Interface variants of a minibinder against a ubiquinol-cytochrome c chaperone domain

The target is a ubiquinol-cytochrome c chaperone domain-containing protein from Alphaproteobacteria.

Target sequence: MFLTKLFKTKPAYSEEVQALYIAMVNQSRLPVFYSDFEVADTVEGRFDMILLHAYALFRKLKAGGEATEEFAQSLWDLMFADMDQNLRELGVGDMGLARRVPRMAEAFYGRITVYEEGLNAQDEDALLKSALDRNLYLKTPVSDESLTKMAQYLRDIITNLDNADLNDLQKGEIQFGTPPSKET

Starting sequence of the 67-residue minibinder: MTREEIREKARELYKKFVLDPGGAARRAALVDFYRELRREYSEEELEEIFSGSPDLIVGYAFMKILE

In silico complex, binder last:
């Protein structure tokens, strides 16, 4: 879904924020996640892939402190606005803002918590893979191989973002890295 | 506080929460402000005050979830 469909009034977001958000969504949509990584190609699986990448990106922006504060806020607001609009167009949650936004906020806050715990748990990713199974795969069928690959992918994109220049990110320039596929 | 001042303070507290949602101080600041507002405003009034933009709506949602 393109951002211009969601903001029919004056643009509230800079071109740089929009570009970064689009890049994040495009990365989340790479077909390999739904074929080789076994993520369910459903509304829920696609949103949870966006949340995974958002977690990694906001983790990086936190390192900038006050210098990235306003940019991070704009990106966060854009993400919730886009996700709310997508759910509205699909007819999910007919209570509008009263039901959709609290549910999305709870979901994202929960993911931040469990992914951080999993990344820090010195357990060969057992906790992280459990968090992914519960929160990304939503207990749909997934192999241990795919869970292992997804856990490693999350660590890889975090490493790539750790090496990225915050100034480049604030210009809308981001390289998450290419997820592995069977053909590469 | 005027309603616009309430919105501005909510935005500032929410912005800091977004950057460190695991931080106890950031959570406490957002929750304490919500409790302060609830002494003067009903939930319905707060929904109205915070209805104007995505950042206010999400910030209010976190106030309630964390409280």
């Amino acid at each position: 879904m393109f951002l211009t469909k969601l903001f029919k009034t004056k643009p509230a977001y800079s071109e740089e924020v929009q570009a970064l958000y689009i890049a994040m969504v495009n990365q989340s949509r790479l077909p390999v996640f739904y074929s080789d990584f076994e993520v369910a190609d459903t509304v829920e699986g696609r949103f949870d892939m966006i949340l995974l990448h958002a977690y990694a990106l906001f983790r990086k922006l936190k390192a900038g402190g006050e210098a990235t504060e306003e940019f991070a806020q704009s990106l966060w607001d854009l993400m919730f606005a886009d996700m709310d609009q997508n759910l509205r167009e699909l007819g999910v949650g007919d209570m509008g803002l009263a039901r959709r936004v609290p549910r999305m906020a709870e979901a994202f806050y929960g993911r931040i918590t469990v992914y951080e715990e999993g990344l820090n748990a010195q357990d060969e990713d057992a906790l992280l893979k459990s968090a992914l199974d519960r929160n990304l795969y939503l207990k749909t069928p997934v192999s241990d191989e795919s869970l292992t690959k997804m856990a490693q992918y999350l660590r890889d994109i975090i490493t790539n973002l750790d090496n990225a220049d915050l100034n480049d990110l604030q210009k809308g320039e981001i390289q998450f890295g290419t997820p592995p596929s069977k053909e590469t | 506080m005027t309603r616009e001042e309430i919105r501005e303070k909510a935005r500032e507290l929410y912005k800091k929460f977004v950057l460190d949602p695991g931080g106890a101080a950031r959570r406490a600041a957002l929750v304490d402000f919500y409790r302060e507002l609830r002494r003067e405003y009903s939930e319905e009034e707060l929904e109205e005050i915070f209805s104007g933009s995505p950042d206010l709506i999400v910030g209010y949602a976190f106030m309630k979830i964390l409280e």

Every structure and effect described here is a computational prediction rather than a measurement.

Y14V+V18F, in binder helix 1, ranks lower than the starting design, which remains the template (the best design so far, on which each variant is built and against which it is judged). The edits remove an aromatic ring from one position and add one a helical turn away. Neither design is placed reliably on the target, so contacts cannot explain the difference.

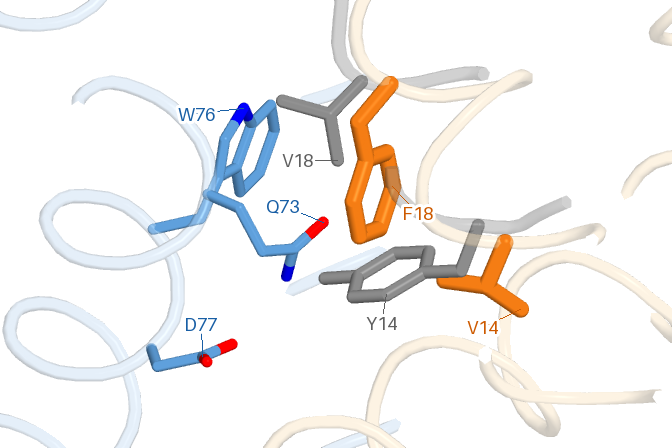
Y14V+V18F near target Q73, W76 and D77, with old side chains in gray, new ones in orange and target residues in blue. Here and below, any dashes link polar atoms that lie close in one sampled model; the text follows the consensus of the predictions, so the two can differ.

D20S, in the loop after binder helix 1, is computed to be unfavorable and is not kept. It exchanges a carboxylate for a small, neutral hydroxyl group. The binding mode is uncertain both before and after the edit, leaving the cause unresolved.

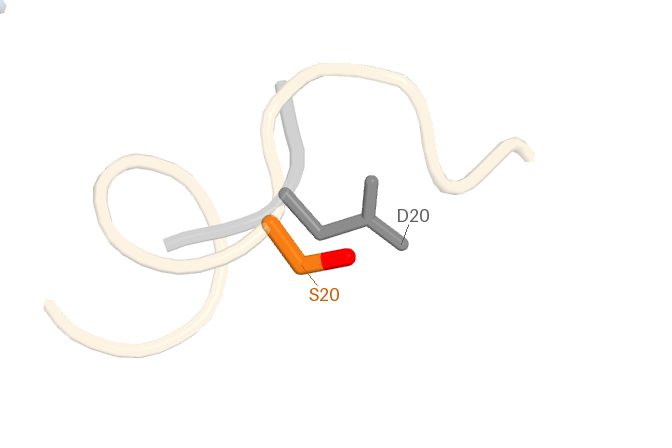
D20S, with the old binder laid onto the new pose and no target residue near enough to be drawn.

Y14F+D55S, in binder helices 1 and 4, ranks higher and becomes the template. The binder now adopts a defined position, with F14 grazing target Q73 and S55 lying at the edge of contact with target Q73 and D77. Removing a negative charge near D77 plausibly relieves repulsion, although this variant does not separate the two edits.

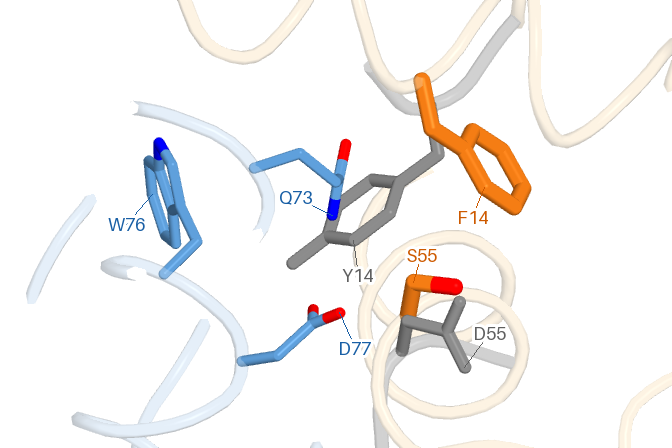
Y14F+D55S beside target Q73, W76 and D77.

G22L+P54Y is predicted to strengthen binding greatly, and both edits are carried forward. In the binder loop, G22 has no consistent partner, whereas L22 lies against target Y109, I112, T113 and E116. In helix 4, P54 only brushes target Y13, whereas Y54 packs against target F80, A81 and L97 and hydrogen-bonds to the F80 backbone. The backbone of binder P21 also gains a hydrogen bond to target Y109, while binder K15 loses its packing against target Q73. Covering two separate, largely nonpolar patches probably accounts for the gain, but the share of each edit is unknown.

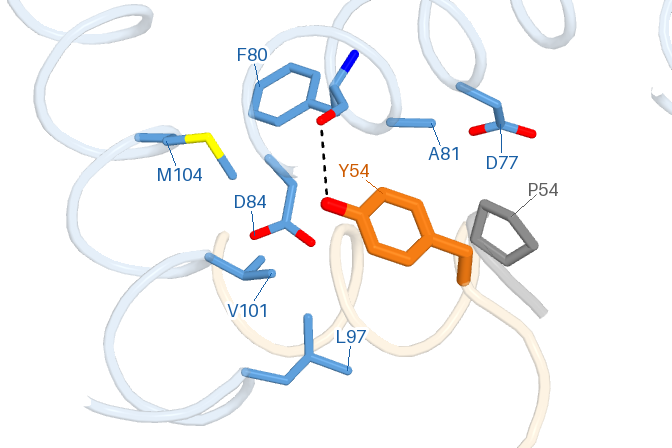
P54Y among target residues including F80, A81, L97 and V101.

The loop edit P21M is disfavored by the calculation, so the template keeps its proline. Binder P21 rests on target Y109 and I112, with a backbone hydrogen bond to Y109. Methionine keeps that packing and also reaches target W76 and F108, but the hydrogen bond disappears. So do the contacts of binder K15 and V18 with target Q73, and of binder F62 with target F80. The longer, more flexible residue appears to add local contacts at the expense of the surrounding fit.

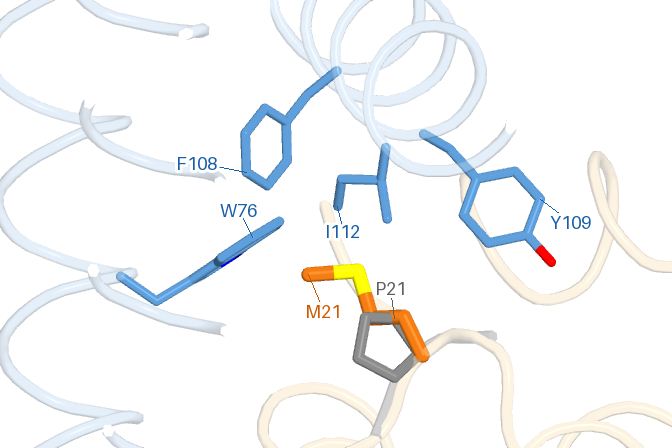
P21M with target W76, F108, Y109 and I112.

R27L+S55D is predicted to bind worse and is set aside. Position 27, in binder helix 2, makes only glancing contact with target Y109 as either arginine or leucine. In helix 4, D55 brings a negative charge back beside target D77, and elsewhere binder L19 loses contact with target L61. Repulsion between the carboxylates is the likeliest cause and agrees with the result for Y14F+D55S, although a cost from R27L cannot be excluded.

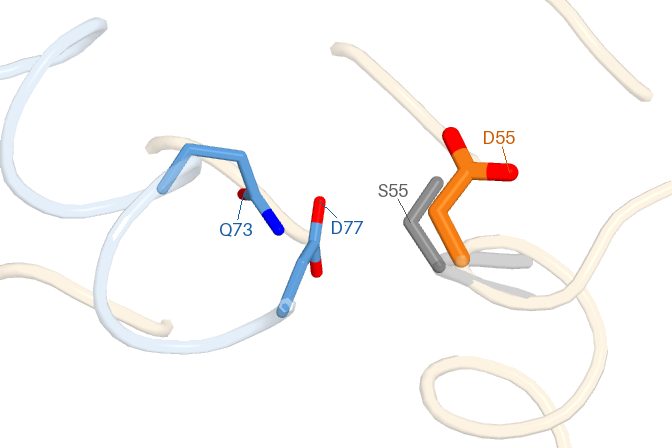
S55D next to target Q73 and D77.

F14D+F17I, in binder helix 1, ranks far lower, leaving the template unchanged. Before the edits, F14 lightly touches target Q73 and F17 packs against target W76 and Y109. Afterward, the binder can no longer be positioned with confidence. Losing an aromatic partner for those target rings could be responsible, as could adding an acid in the vicinity of target D77, but neither effect is isolated.

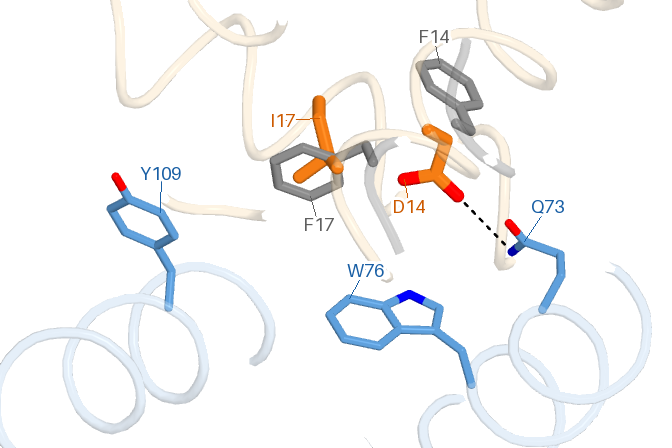
F14D+F17I with target Q73, W76 and Y109.

The calculation strongly disfavors D20E+L66F, and neither edit is retained. In the template, binder loop residue D20 forms a salt bridge with target K62, and L66 in helix 4 leans on target Y109. The variant has no dependable placement on the target. Both edits preserve chemical character while enlarging the side chain, which suggests that at least one of these sites is sensitive to size or shape.

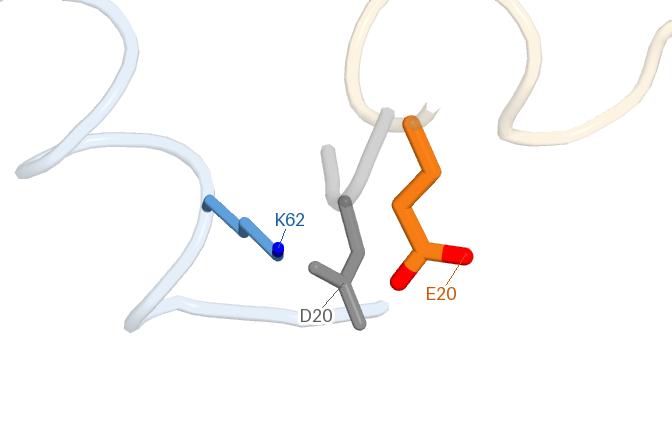
D20E beside target K62.

F14Y, which restores the starting residue in binder helix 1, is computed to be favorable and enters the template. Where F14 only skims target Q73, Y14 packs against target Q73 and W76 and hydrogen-bonds to W76 and D77. Binder S55 also gains a hydrogen bond to target D77, and binder P21 and I65 gain packing against target W76 and P102, respectively, although helix 1 loses contacts with target F58 and L61. The hydroxyl seems to anchor the ring in a site that is both aromatic and polar. In hindsight, D55S is probably the helpful half of Y14F+D55S, though the templates differ.

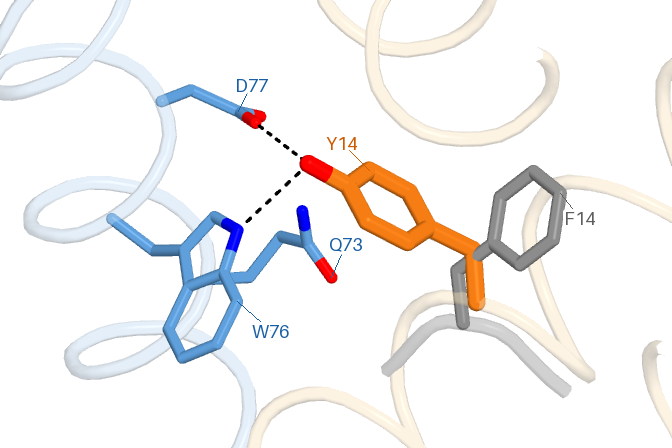
F14Y with target Q73, W76 and D77.

Y14L+L22R is predicted to weaken binding greatly and is not adopted. In binder helix 1, L14 cannot make the tyrosine's hydrogen bonds and scarcely reaches target Q73. In the loop, R22 contacts and hydrogen-bonds to target Y109 and T113, but gives up the leucine's packing against target I112 and E116. Binder Y54 also loses its bond to the target F80 backbone. The new polar contacts evidently fail to offset these losses, and either edit could carry most of the cost.

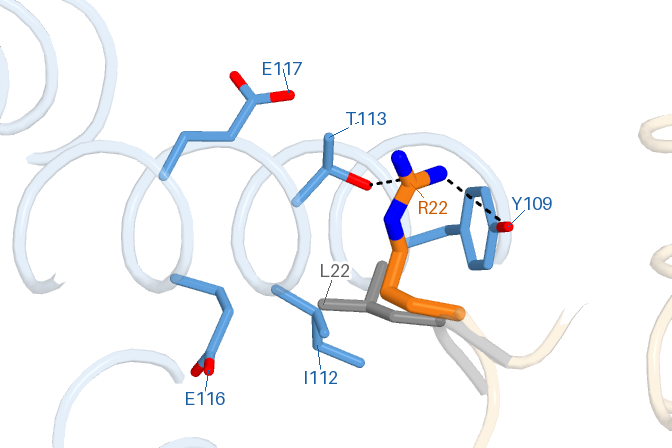
L22R with target Y109, I112, T113, E116 and E117.

With P21W in the binder loop, the design ranks far lower, and proline stays. Tryptophan preserves the backbone hydrogen bond to target Y109 and the contacts with target W76 and I112, while trading packing against Y109 for target Y55 and F58. Nearby, binder L19 and D20 stop packing against target K62, and binder K15 loses its backbone hydrogen bond to target Q73. As with methionine, a larger residue here appears to displace its neighbors, so reaching more of the target need not improve the interface.

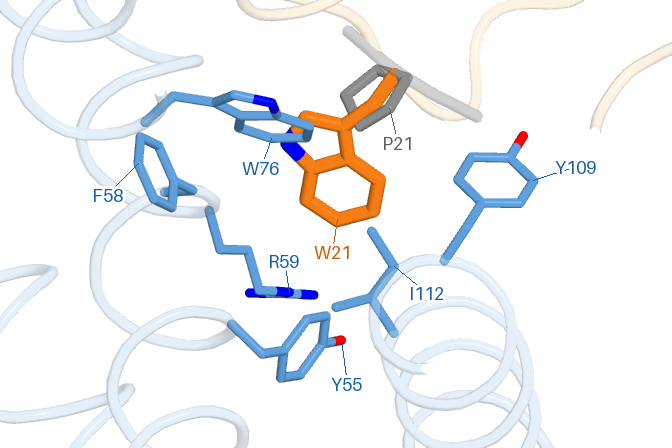
P21W among target Y55, F58, R59, W76, Y109 and I112.

F62V+K64E, in binder helix 4, is computed to be highly unfavorable and is dropped. Binder F62 sits among target W76, F80, A105 and Y109, whereas V62 finds no lasting contact. Binder K64 is only marginally in touch with target A98 and P102, and E64 has no regular partner. The lost aromatic packing is the more conspicuous change, though this pair alone cannot distinguish it from the charge reversal.

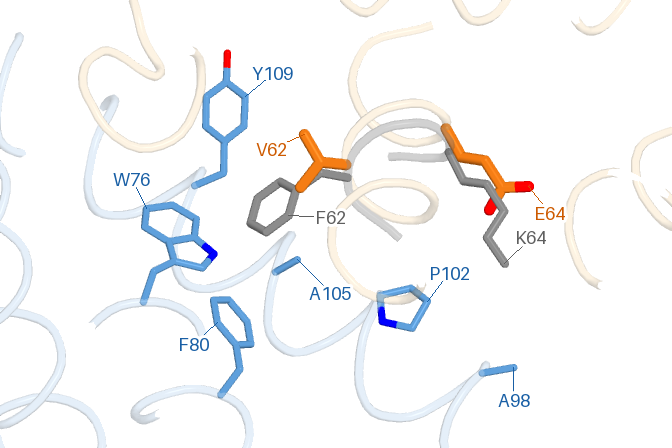
F62V+K64E with target W76, F80, A98, P102, A105 and Y109.

I65A, near the end of binder helix 4, is predicted to bind worse, so the template retains isoleucine. I65 spans target P102, A105 and E106, while alanine reaches only E106. Binder F62 also loses contact with target Y109, and binder I57 shifts from target V101 to L97. The branched side chain probably both covers nonpolar surface and helps to seat the helix.

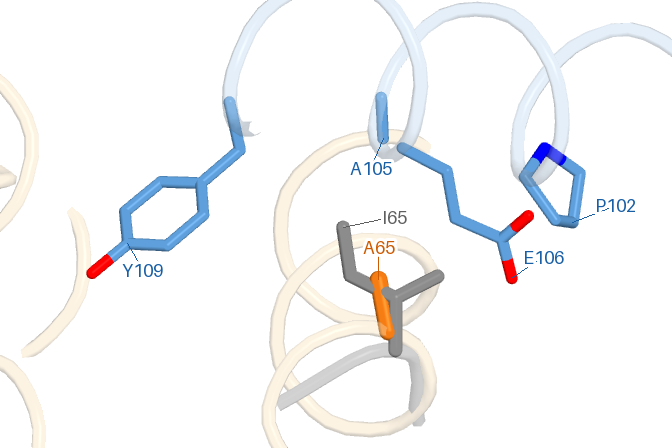
I65A with target P102, A105, E106 and Y109.

F62V on its own is strongly disfavored by the calculation and is not carried forward. Of the phenylalanine's contacts with target W76, F80, A105 and Y109, only a faint touch on A105 survives. Binder P21 also loses its packing against target W76 and its hydrogen bond to Y109, and binder A61 parts from target V101. This helix 4 edit therefore causes a large drop without K64E, presumably because valine is too short to fill the space between the target's aromatic rings.

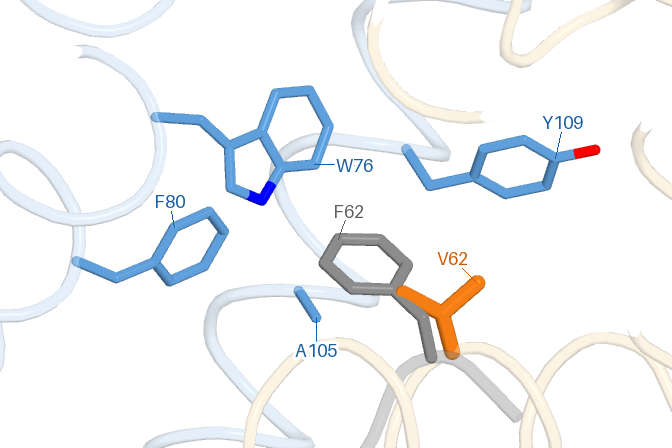
F62V with target W76, F80, A105 and Y109.

P21M+L22M, in the binder loop, ranks lower and does not replace the template. M21 makes only slight contact with target I112 and lacks the proline's backbone hydrogen bond to target Y109. M22 keeps target Y109 and I112 but loses T113 and E116. Binder Y14 also loses its packing against target W76 and its hydrogen bond to D77. Two flexible side chains may define the loop less well, but P21M is already unfavorable in an earlier template, so the effect of L22M itself is unclear.

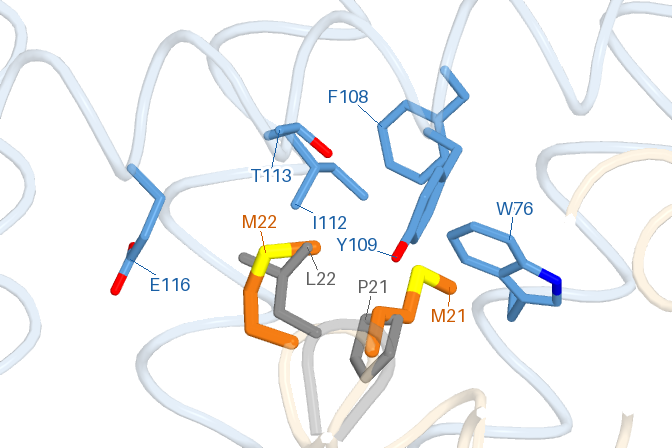
P21M+L22M with target W76, F108, Y109, I112, T113 and E116.

The best design of the series is the template obtained with F14Y. It differs from the start by G22L+P54Y+D55S, ranks far higher and has a confidently predicted interface.

Final sequence: MTREEIREKARELYKKFVLDPLGAARRAALVDFYRELRREYSEEELEEIFSGSYSLIVGYAFMKILE

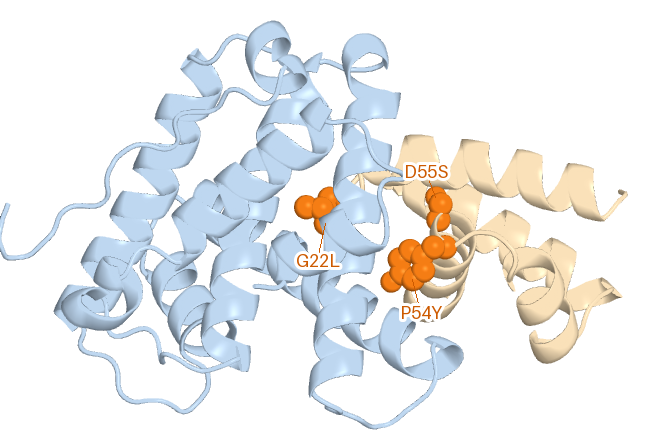
The whole final complex, with the target in pale blue, the binder in pale orange and the side chains that differ from the start as orange spheres.

Against this target, the predictions favor a binder that covers the helical surface around target W76, F80 and Y109 with well-fitted nonpolar side chains. In binder helix 4, this means an aromatic ring at position 62 and a sizable aliphatic residue at 65, each supported by a single edit. In the loop, compact proline is preferred at 21. Leucine at 22 and tyrosine at 54, favored as a pair, extend the coverage toward target I112 on one side and A81 and V101 on the other.

Around target D77, the predictions favor neutral hydrogen-bonding partners, namely tyrosine at binder position 14 and probably serine at 55. Binder K15 and K16 pair with target E69, and binder D20 with target K62, although the worth of these salt bridges is not isolated. Binder F17 and L66 also seem worth keeping, on the evidence of paired edits. The changes to avoid are larger residues at 21, smaller ones at 62 or 65, loss of the hydroxyl at 14 and, less certainly, an acidic side chain facing target D77.